User: The target is a bacterial tRNA-specific adenosine deaminase: MTAAVDTDQDAHWMRQAIAAARDAEARGEIPVGTCIVSGDTLLAVAGNRTRTDIDPTAHAEMVALREAAHKIGNYRLPHVVVYSTIEPCAMCAGGLVQARVRRLVYGAPDERAGAVESRFRICDTDFLNHRIIVTAGVLEEDCRKLMQQFFRERRGADERMKAEG

The starting nanobody, numbered sequentially like the target, is: EVQLVESGGGLVQPGGSLRLSCAASGFTVSDYSFGWFRQAPGQEREFVAAILIGDDLTDYSDSAEGRFTISRDNAKNTVYLQMNSLKPEDTGVYFCARFEGRTLTLRKAVWGQGTQVTVSS

The predicted pose of the binder on its target:
């Protein structure tokens, strides 16, 4: 039994974000998950909670960011790495910049609303006071399949309703 | 042909030093971002260090911080990883990767073939 624990293993932490995304889906949420680490310490793990909390801002990244900040006791998190299963939207990317996050790792791009690379570059702009170093594509296929399967099921249900109506 | 060739690996005792080189051909290193990644047997490839196009902003994994230094030499068209205070857990194959832009998009990376680093007591 290998116990090769390494704080630098991006895939290891992304798998925890994926597990949170699956938990969120089981609760009826969009399957997005985030975990936040400092060194080898897991500070927060969260899935999307917009429906659960009736809160339009309760994306996985925002939920996890608030939990990590409370655990550390600081609204700035300059030594953390954030792992998210999908490219953050504009709100979440802005939140990561406000928190002074050191590094962001995401799995799948969000071509429609992603604000890190796809539609904007919020985490790496000279108009703001902080830049985040970004790695994209860790376990990308697994992360992409979560979102694709979710939307495929919704499209299938819609087509069945139309055909029956 | 775009190519990255890593060299400088070898067998070293704990506490020792190595300098890895990533010689680029077919493009100019100053036009790209670079990363070093490592892979231990039975493990996934993991981030070690990066240097970004534009301002040469650098970042390191927690295990590399304070011990390793990434740099580039544009005249030699080569990227380096200076590794000091080596530990057995640094053992693995070290890969150089080239990235377009300032995001390290793994599926778009150009990878070298790697160089073996072994730290043995």
């Amino acid at each position: 039994m290998t116990a090769a624990v390494d704080t630098d293993q991006d895939a290891h932490w992304m798998r925890q974000a994926i597990a949170a995304a699956r938990d969120a889906e089981a609760r009826g949420e969009i399957p997005v998950g985030t975990c936040i680490v400092s060194g080898d310490t897991l500070l927060a793990v969260a899935g999307n909670r917009t429906r659960t909390d009736i809160d339009p801002t309760a994306h996985a990244e925002m939920v996890a960011l608030r939990e990590a900040a409370h655990k550390i006791g600081n609204y700035r998190l300059p030594h953390v790495v954030v792992y998210s299963t999908i490219e953050p939207c504009a709100m979440c990317a802005g939140g990561l910049v406000q928190a002074r996050v050191r590094r962001l790792v995401y799995g799948a791009p969000d071509e429609r609303a992603g604000a890190v690379e796809s539609r904007f570059r919020i985490c790496d702009t000279d108009f703001l006071n902080h830049r985040i170093i970004v790695t994209a594509g860790v376990l990308e296929e697994d992360c992409r399949k979560l979102m694709q399967q979710f939307f495929r099921e919704r499209r299938g249900a819609d087509e069945r309703m139309k055909a029956e109506g | 042909e775009v190519q990255l060739v890593e060299s400088g690996g070898g067998l070293v005792q704990p506490g020792g030093s190595l300098r890895l080189s990533c010689a680029a051909s077919g493009f100019t290193v100053s036009d790209y971002s670079f990363g070093w990644f490592r892979q231990a047997p039975g493990q996934e490839r993991e981030f070690v260090a990066a240097i970004l196009i534009g301002d040469d902003l650098t970042d390191y994994s927690d295990s590399a911080e304070g011990r390793f230094t990434i740099s580039r030499d544009n005249a030699k068209n080569t990227v380096y990883l200076q590794m000091n205070s080596l530990k057995p857990e640094d053992t693995g194959v070290y890969f150089c990767a080239r990235f377009e832009g300032r995001t390290l998009t793994l599926r778009k990376a150009v990878w070298g073939q790697g160089t073996q680093v072994t730290v043995s007591s």

How does it sit?

Expert: CDR3 runs along a target strand, with binder L104 and L106 making backbone hydrogen bonds to the target's V134–A136 stretch. CDR2 lies against target I133, and the framework adds salt bridges. All structures and binding outcomes here are predictions, with no measurements behind them.

User: Binder L106 also touches target T135 and V138. What does L106S do?

Expert: It gives a better predicted binder, which becomes the reference for further changes. Serine keeps only the backbone bond to target A136, while binder R45 gains a backbone bond to target Q9 and binder D55 a salt bridge to target R131. The smaller residue may let the nanobody settle differently.

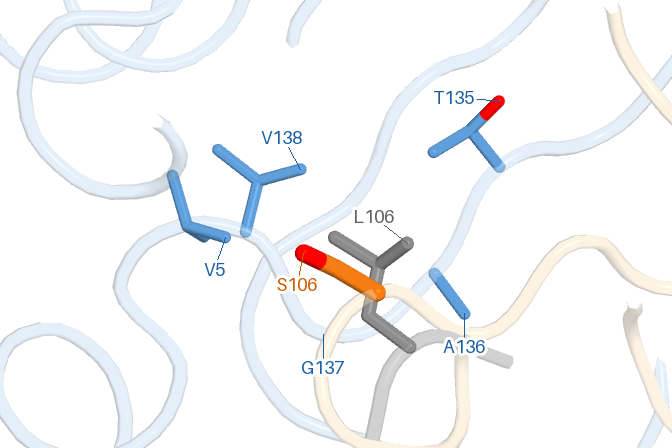
L106S, old side chain gray and new orange, with target T135, A136 and V138 in blue. In every panel, a dashed line is a polar contact in that particular model; only those that persist from model to model count as bonds in the text.

User: Binder R102 pairs with target D124, near the positive R121 and R131. What about R102N?

Expert: This is a far poorer predicted binder, with no reliable placement. Losing the salt bridge probably outweighs any relief from repulsion.

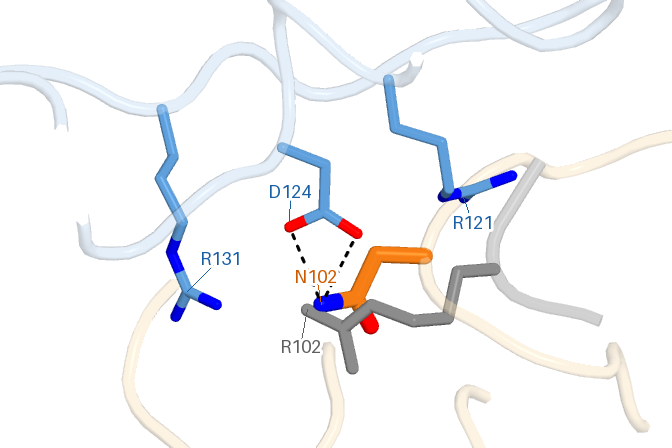
R102N beside target R121, D124 and R131.

User: Binder T103 hydrogen-bonds to target E117 and touches V134 and A136. How does T103A fare?

Expert: Predicted binding is much poorer. Alanine still touches target E117 and V134 but lacks the hydrogen bond, and may be too small to fill the site.

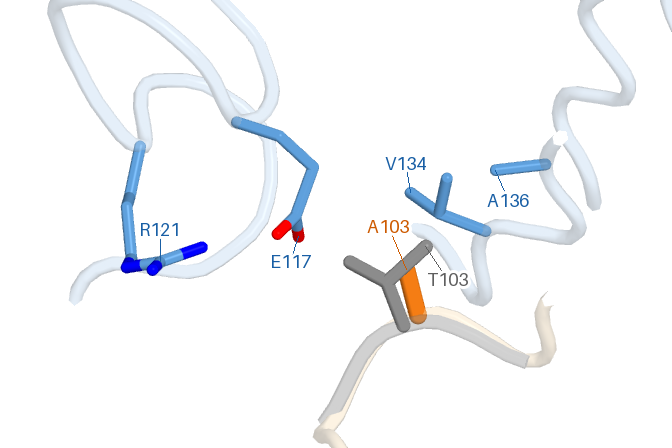
T103A among target E117, V134 and A136.

User: Binder T105 only grazes target A136. And T105N?

Expert: The design is a better predicted binder and the new reference. Asparagine merely brushes target A136 and G137, but binder S106 gains hydrogen bonds to both their backbones, suggesting an indirect benefit through loop shape.

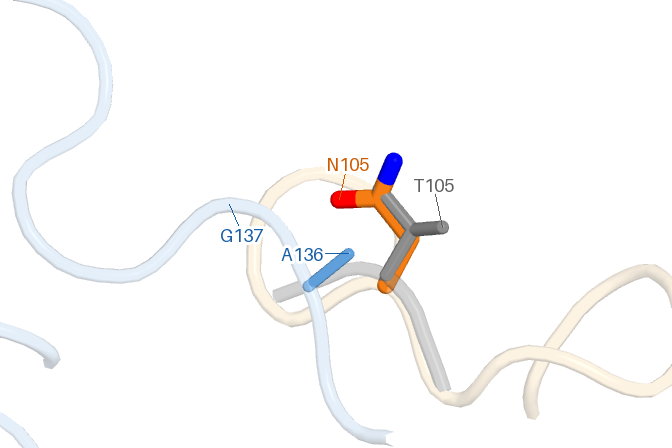
T105N near target A136 and G137.

User: What if T103V and S106L come together, replacing the hydroxyls that bond to target E117 and that backbone?

Expert: Together they make a poorer predicted binder. Valine rests against target E117 and V134 and leucine against T135 and V138, but the hydroxyl bonds disappear. The pose shifts, and binder R45 loses its bond to target Q9. Undoing the earlier serine is a plausible cause, though neither change is isolated.

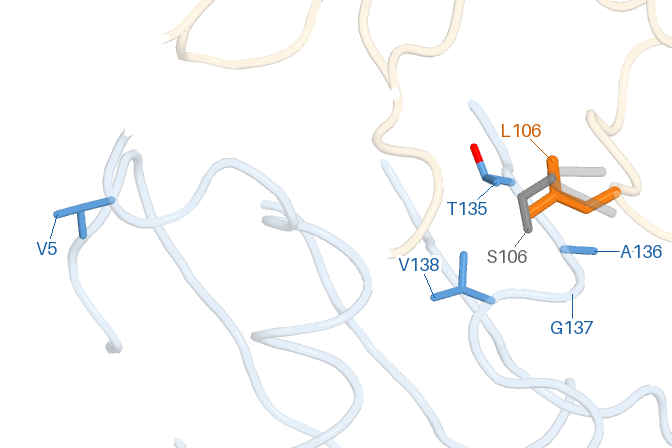
S106L alongside target T135, A136, G137 and V138.

User: Now take T103V, at the target E117 contact, with K108Y, where the binder's lysine has no steady partner.

Expert: Predicted binding is about the same, so the reference stays. Valine keeps contact with target E117 and V134, and tyrosine finds no lasting partner. The threonine's hydrogen bond looks dispensable, unless tyrosine compensates.

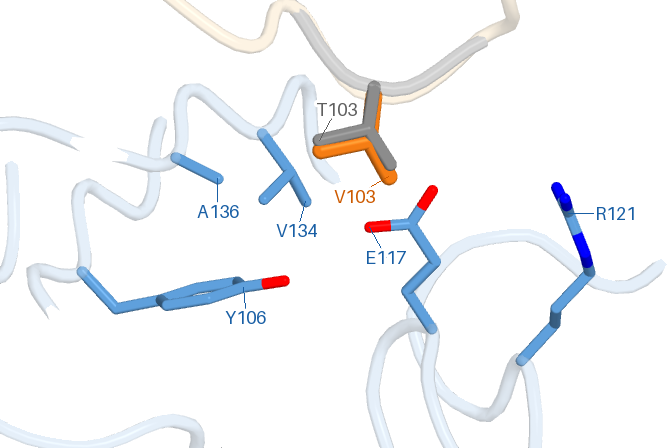
T103V with target Y106, E117 and V134.

User: What about T103F, in that spot between target E117 and V134?

Expert: It is a far poorer predicted binder, and no dependable pose emerges. The ring is probably too bulky for a site that accepts threonine or valine.

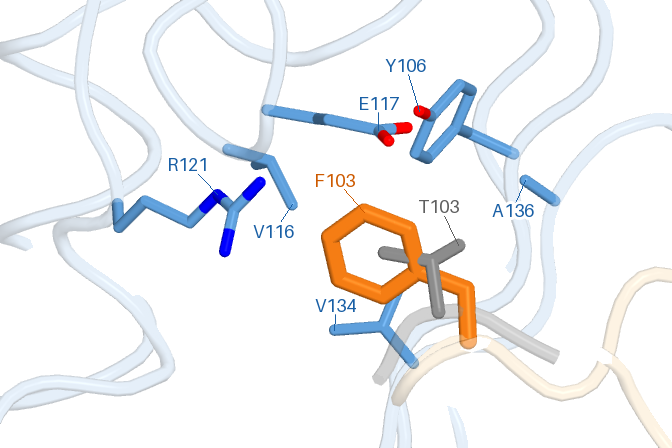
T103F amid target V116, E117 and V134.

User: And T103R, replacing the same partner of target E117?

Expert: The result is a much poorer predicted binder that cannot be placed with confidence. Arginine could in principle pair with glutamate, but likely lacks room here.

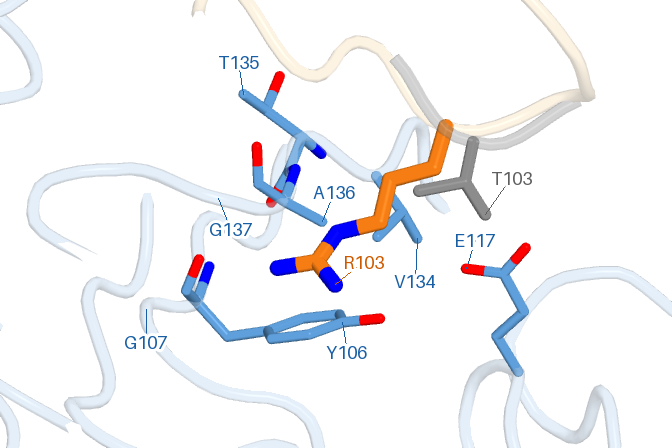
T103R laid onto the reference pose, with target Y106, E117 and V134.

User: Binder R107 touches target G137 and forms a salt bridge with E140. What does R107E do?

Expert: It leaves predicted binding essentially unchanged, and arginine stays. Glutamate touches both residues, now close to the like charges of target D6 and E140. The contacts don't explain this tolerance.

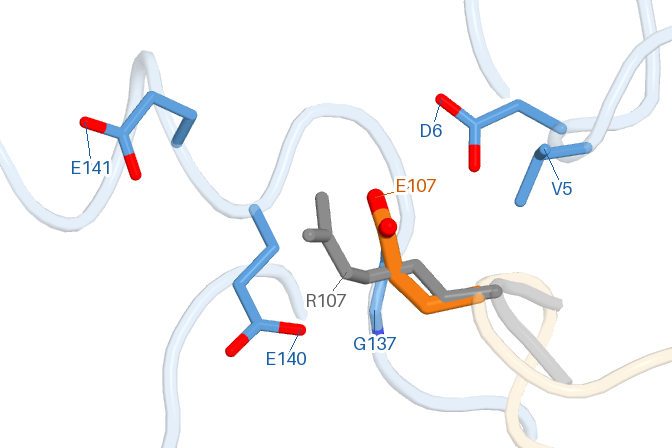
R107E near target D6, G137 and E140.

User: Binder L57 leans on target R131, and binder T103 on target E117 and V134. How about L57F with T103V?

Expert: This pair yields a better predicted binder, and both changes enter the reference. Phenylalanine reaches target I133 as well as R131, and binder F47 and A50 also close onto I133. Valine retains threonine's packing without its hydrogen bond. The nonpolar cluster plausibly drives the gain, although L57F is not tested alone.

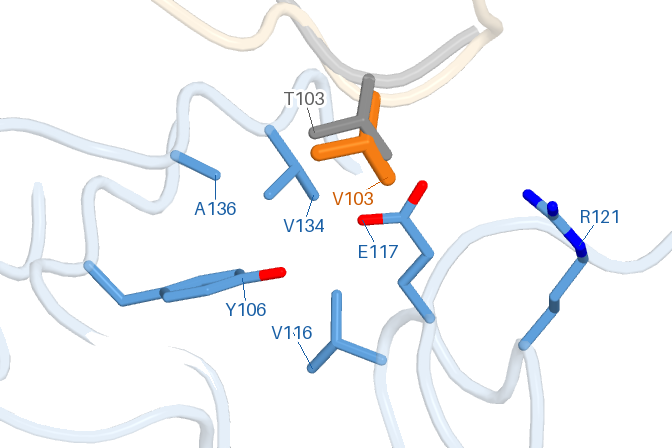
T103V surrounded by target V116, E117, V134 and A136.

User: Binder L104 bonds to the backbones of target V134 and A136 and packs against V134. What about L104I?

Expert: Predicted binding is far poorer. The backbone bonds survive, but the packing goes and the nanobody sits differently. Branching next to the backbone may fit badly here.

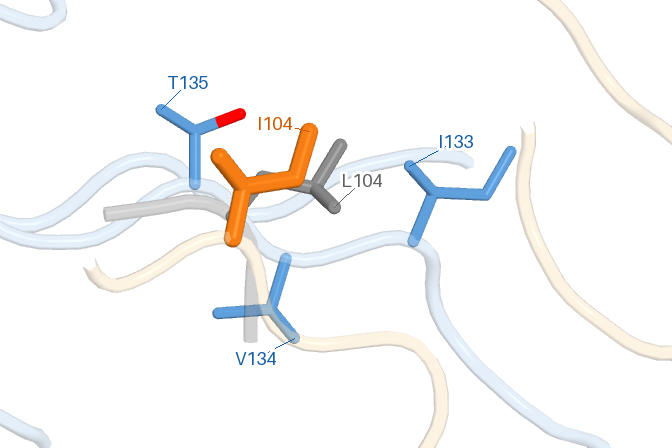
L104I against target I133, V134 and T135.

User: Binder F57 spans target R131 and I133. How does F57I compare?

Expert: It makes a much poorer predicted binder. Isoleucine touches only target R131, and binder F47 and A50 also lose I133. This suggests the ring holds the cluster together.

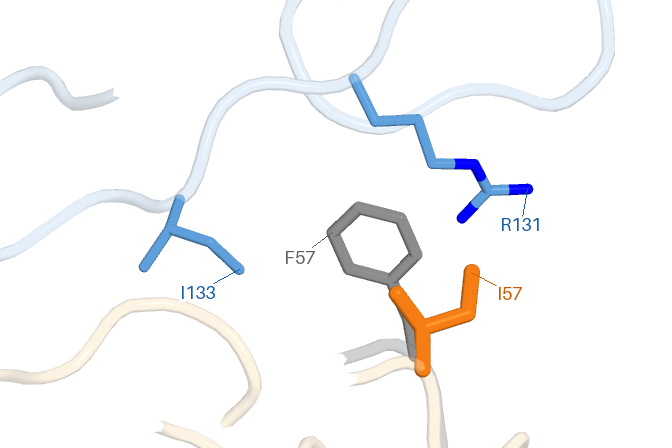
F57I beside target R131 and I133.

User: Back at binder L104, which lies on target V134, what does L104H do?

Expert: Histidine gives a poorer predicted binder. It keeps the backbone bonds but leans on target T135 instead, and binder F47 loses target I133. A flat, polar ring probably substitutes imperfectly for leucine.

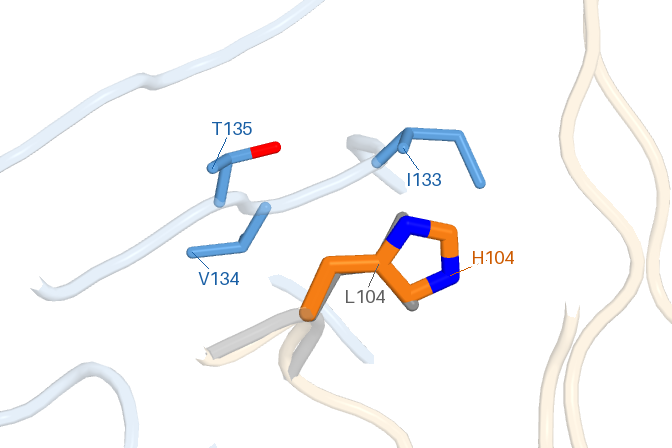
L104H with target I133, V134 and T135.

User: And F57Y, on the ring touching target R131 and I133?

Expert: The two are comparable predicted binders, so the reference keeps phenylalanine. Tyrosine makes both contacts, consistent with the aromatic ring being what matters.

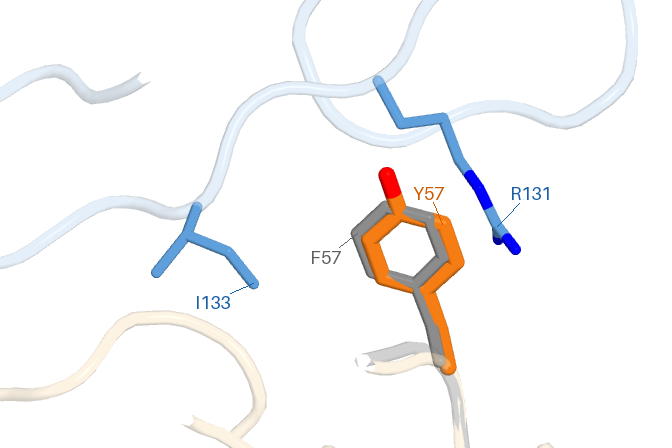
F57Y next to target R131 and I133.

User: What happens with L104V, again replacing the leucine on target V134?

Expert: That design is a far poorer predicted binder. Valine keeps the backbone bonds but packs against target T135. Binder F47 and A50 lose target I133, and binder S106 loses one bond to target A136. As with isoleucine, branching near the backbone may be responsible.

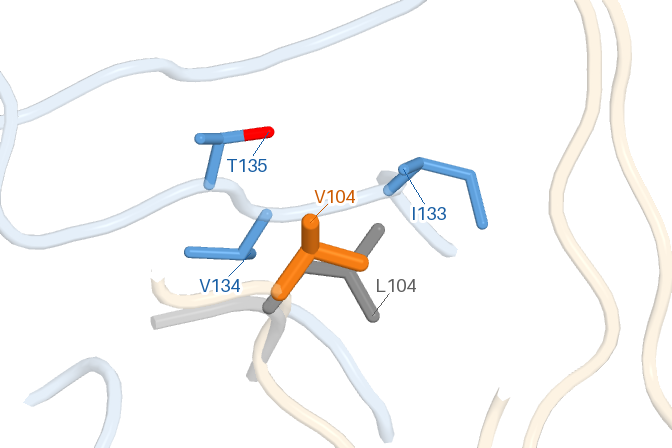
L104V alongside target I133, V134 and T135.

User: Binder D59 pairs with target R102 and touches I133, while the binder's own R102 pairs with target D124. What about D59N with R102Y?

Expert: Predicted binding is poorer. Both salt bridges vanish, though asparagine still touches target I133, and tyrosine bonds to the backbone of target V116 and meets R121 and D124. These contacts seem not to repay the lost charges, but the two changes cannot be separated.

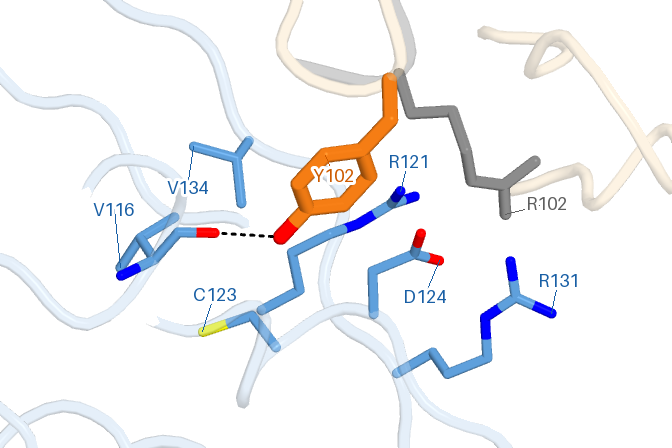
R102Y among target V116, R121, D124 and R131.

User: Which design is best overall?

Expert: The one carrying L57F, T103V, T105N and S106 in place of L106. It is a far better predicted binder than the start, with a confidently modelled interface: EVQLVESGGGLVQPGGSLRLSCAASGFTVSDYSFGWFRQAPGQEREFVAAILIGDDFTDYSDSAEGRFTISRDNAKNTVYLQMNSLKPEDTGVYFCARFEGRVLNSRKAVWGQGTQVTVSS

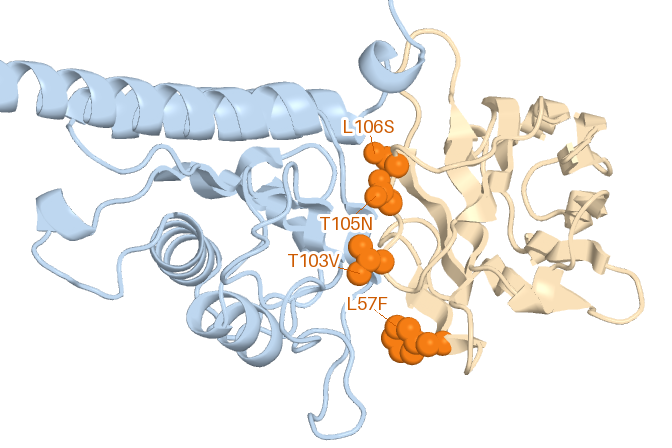
The whole final complex, target pale blue and binder pale orange, with side chains that differ from the start as orange spheres.

User: What does this target want from a binder?

Expert: The predictions favor a CDR3 that pairs its backbone with target V134 and A136. On the binder, that means threonine or valine at 103, leucine at 104, asparagine at 105 and serine at 106. They also favor an aromatic residue at binder 57, joining F47 and A50 around target I133, and keeping binder D59 and R102 opposite target R102 and D124, respectively. Binder 107 tolerates either charge.

In the binder, they argue against alanine or bulky residues at 103, isoleucine, valine or histidine at 104, leucine at 106, isoleucine at 57 and asparagine at 102.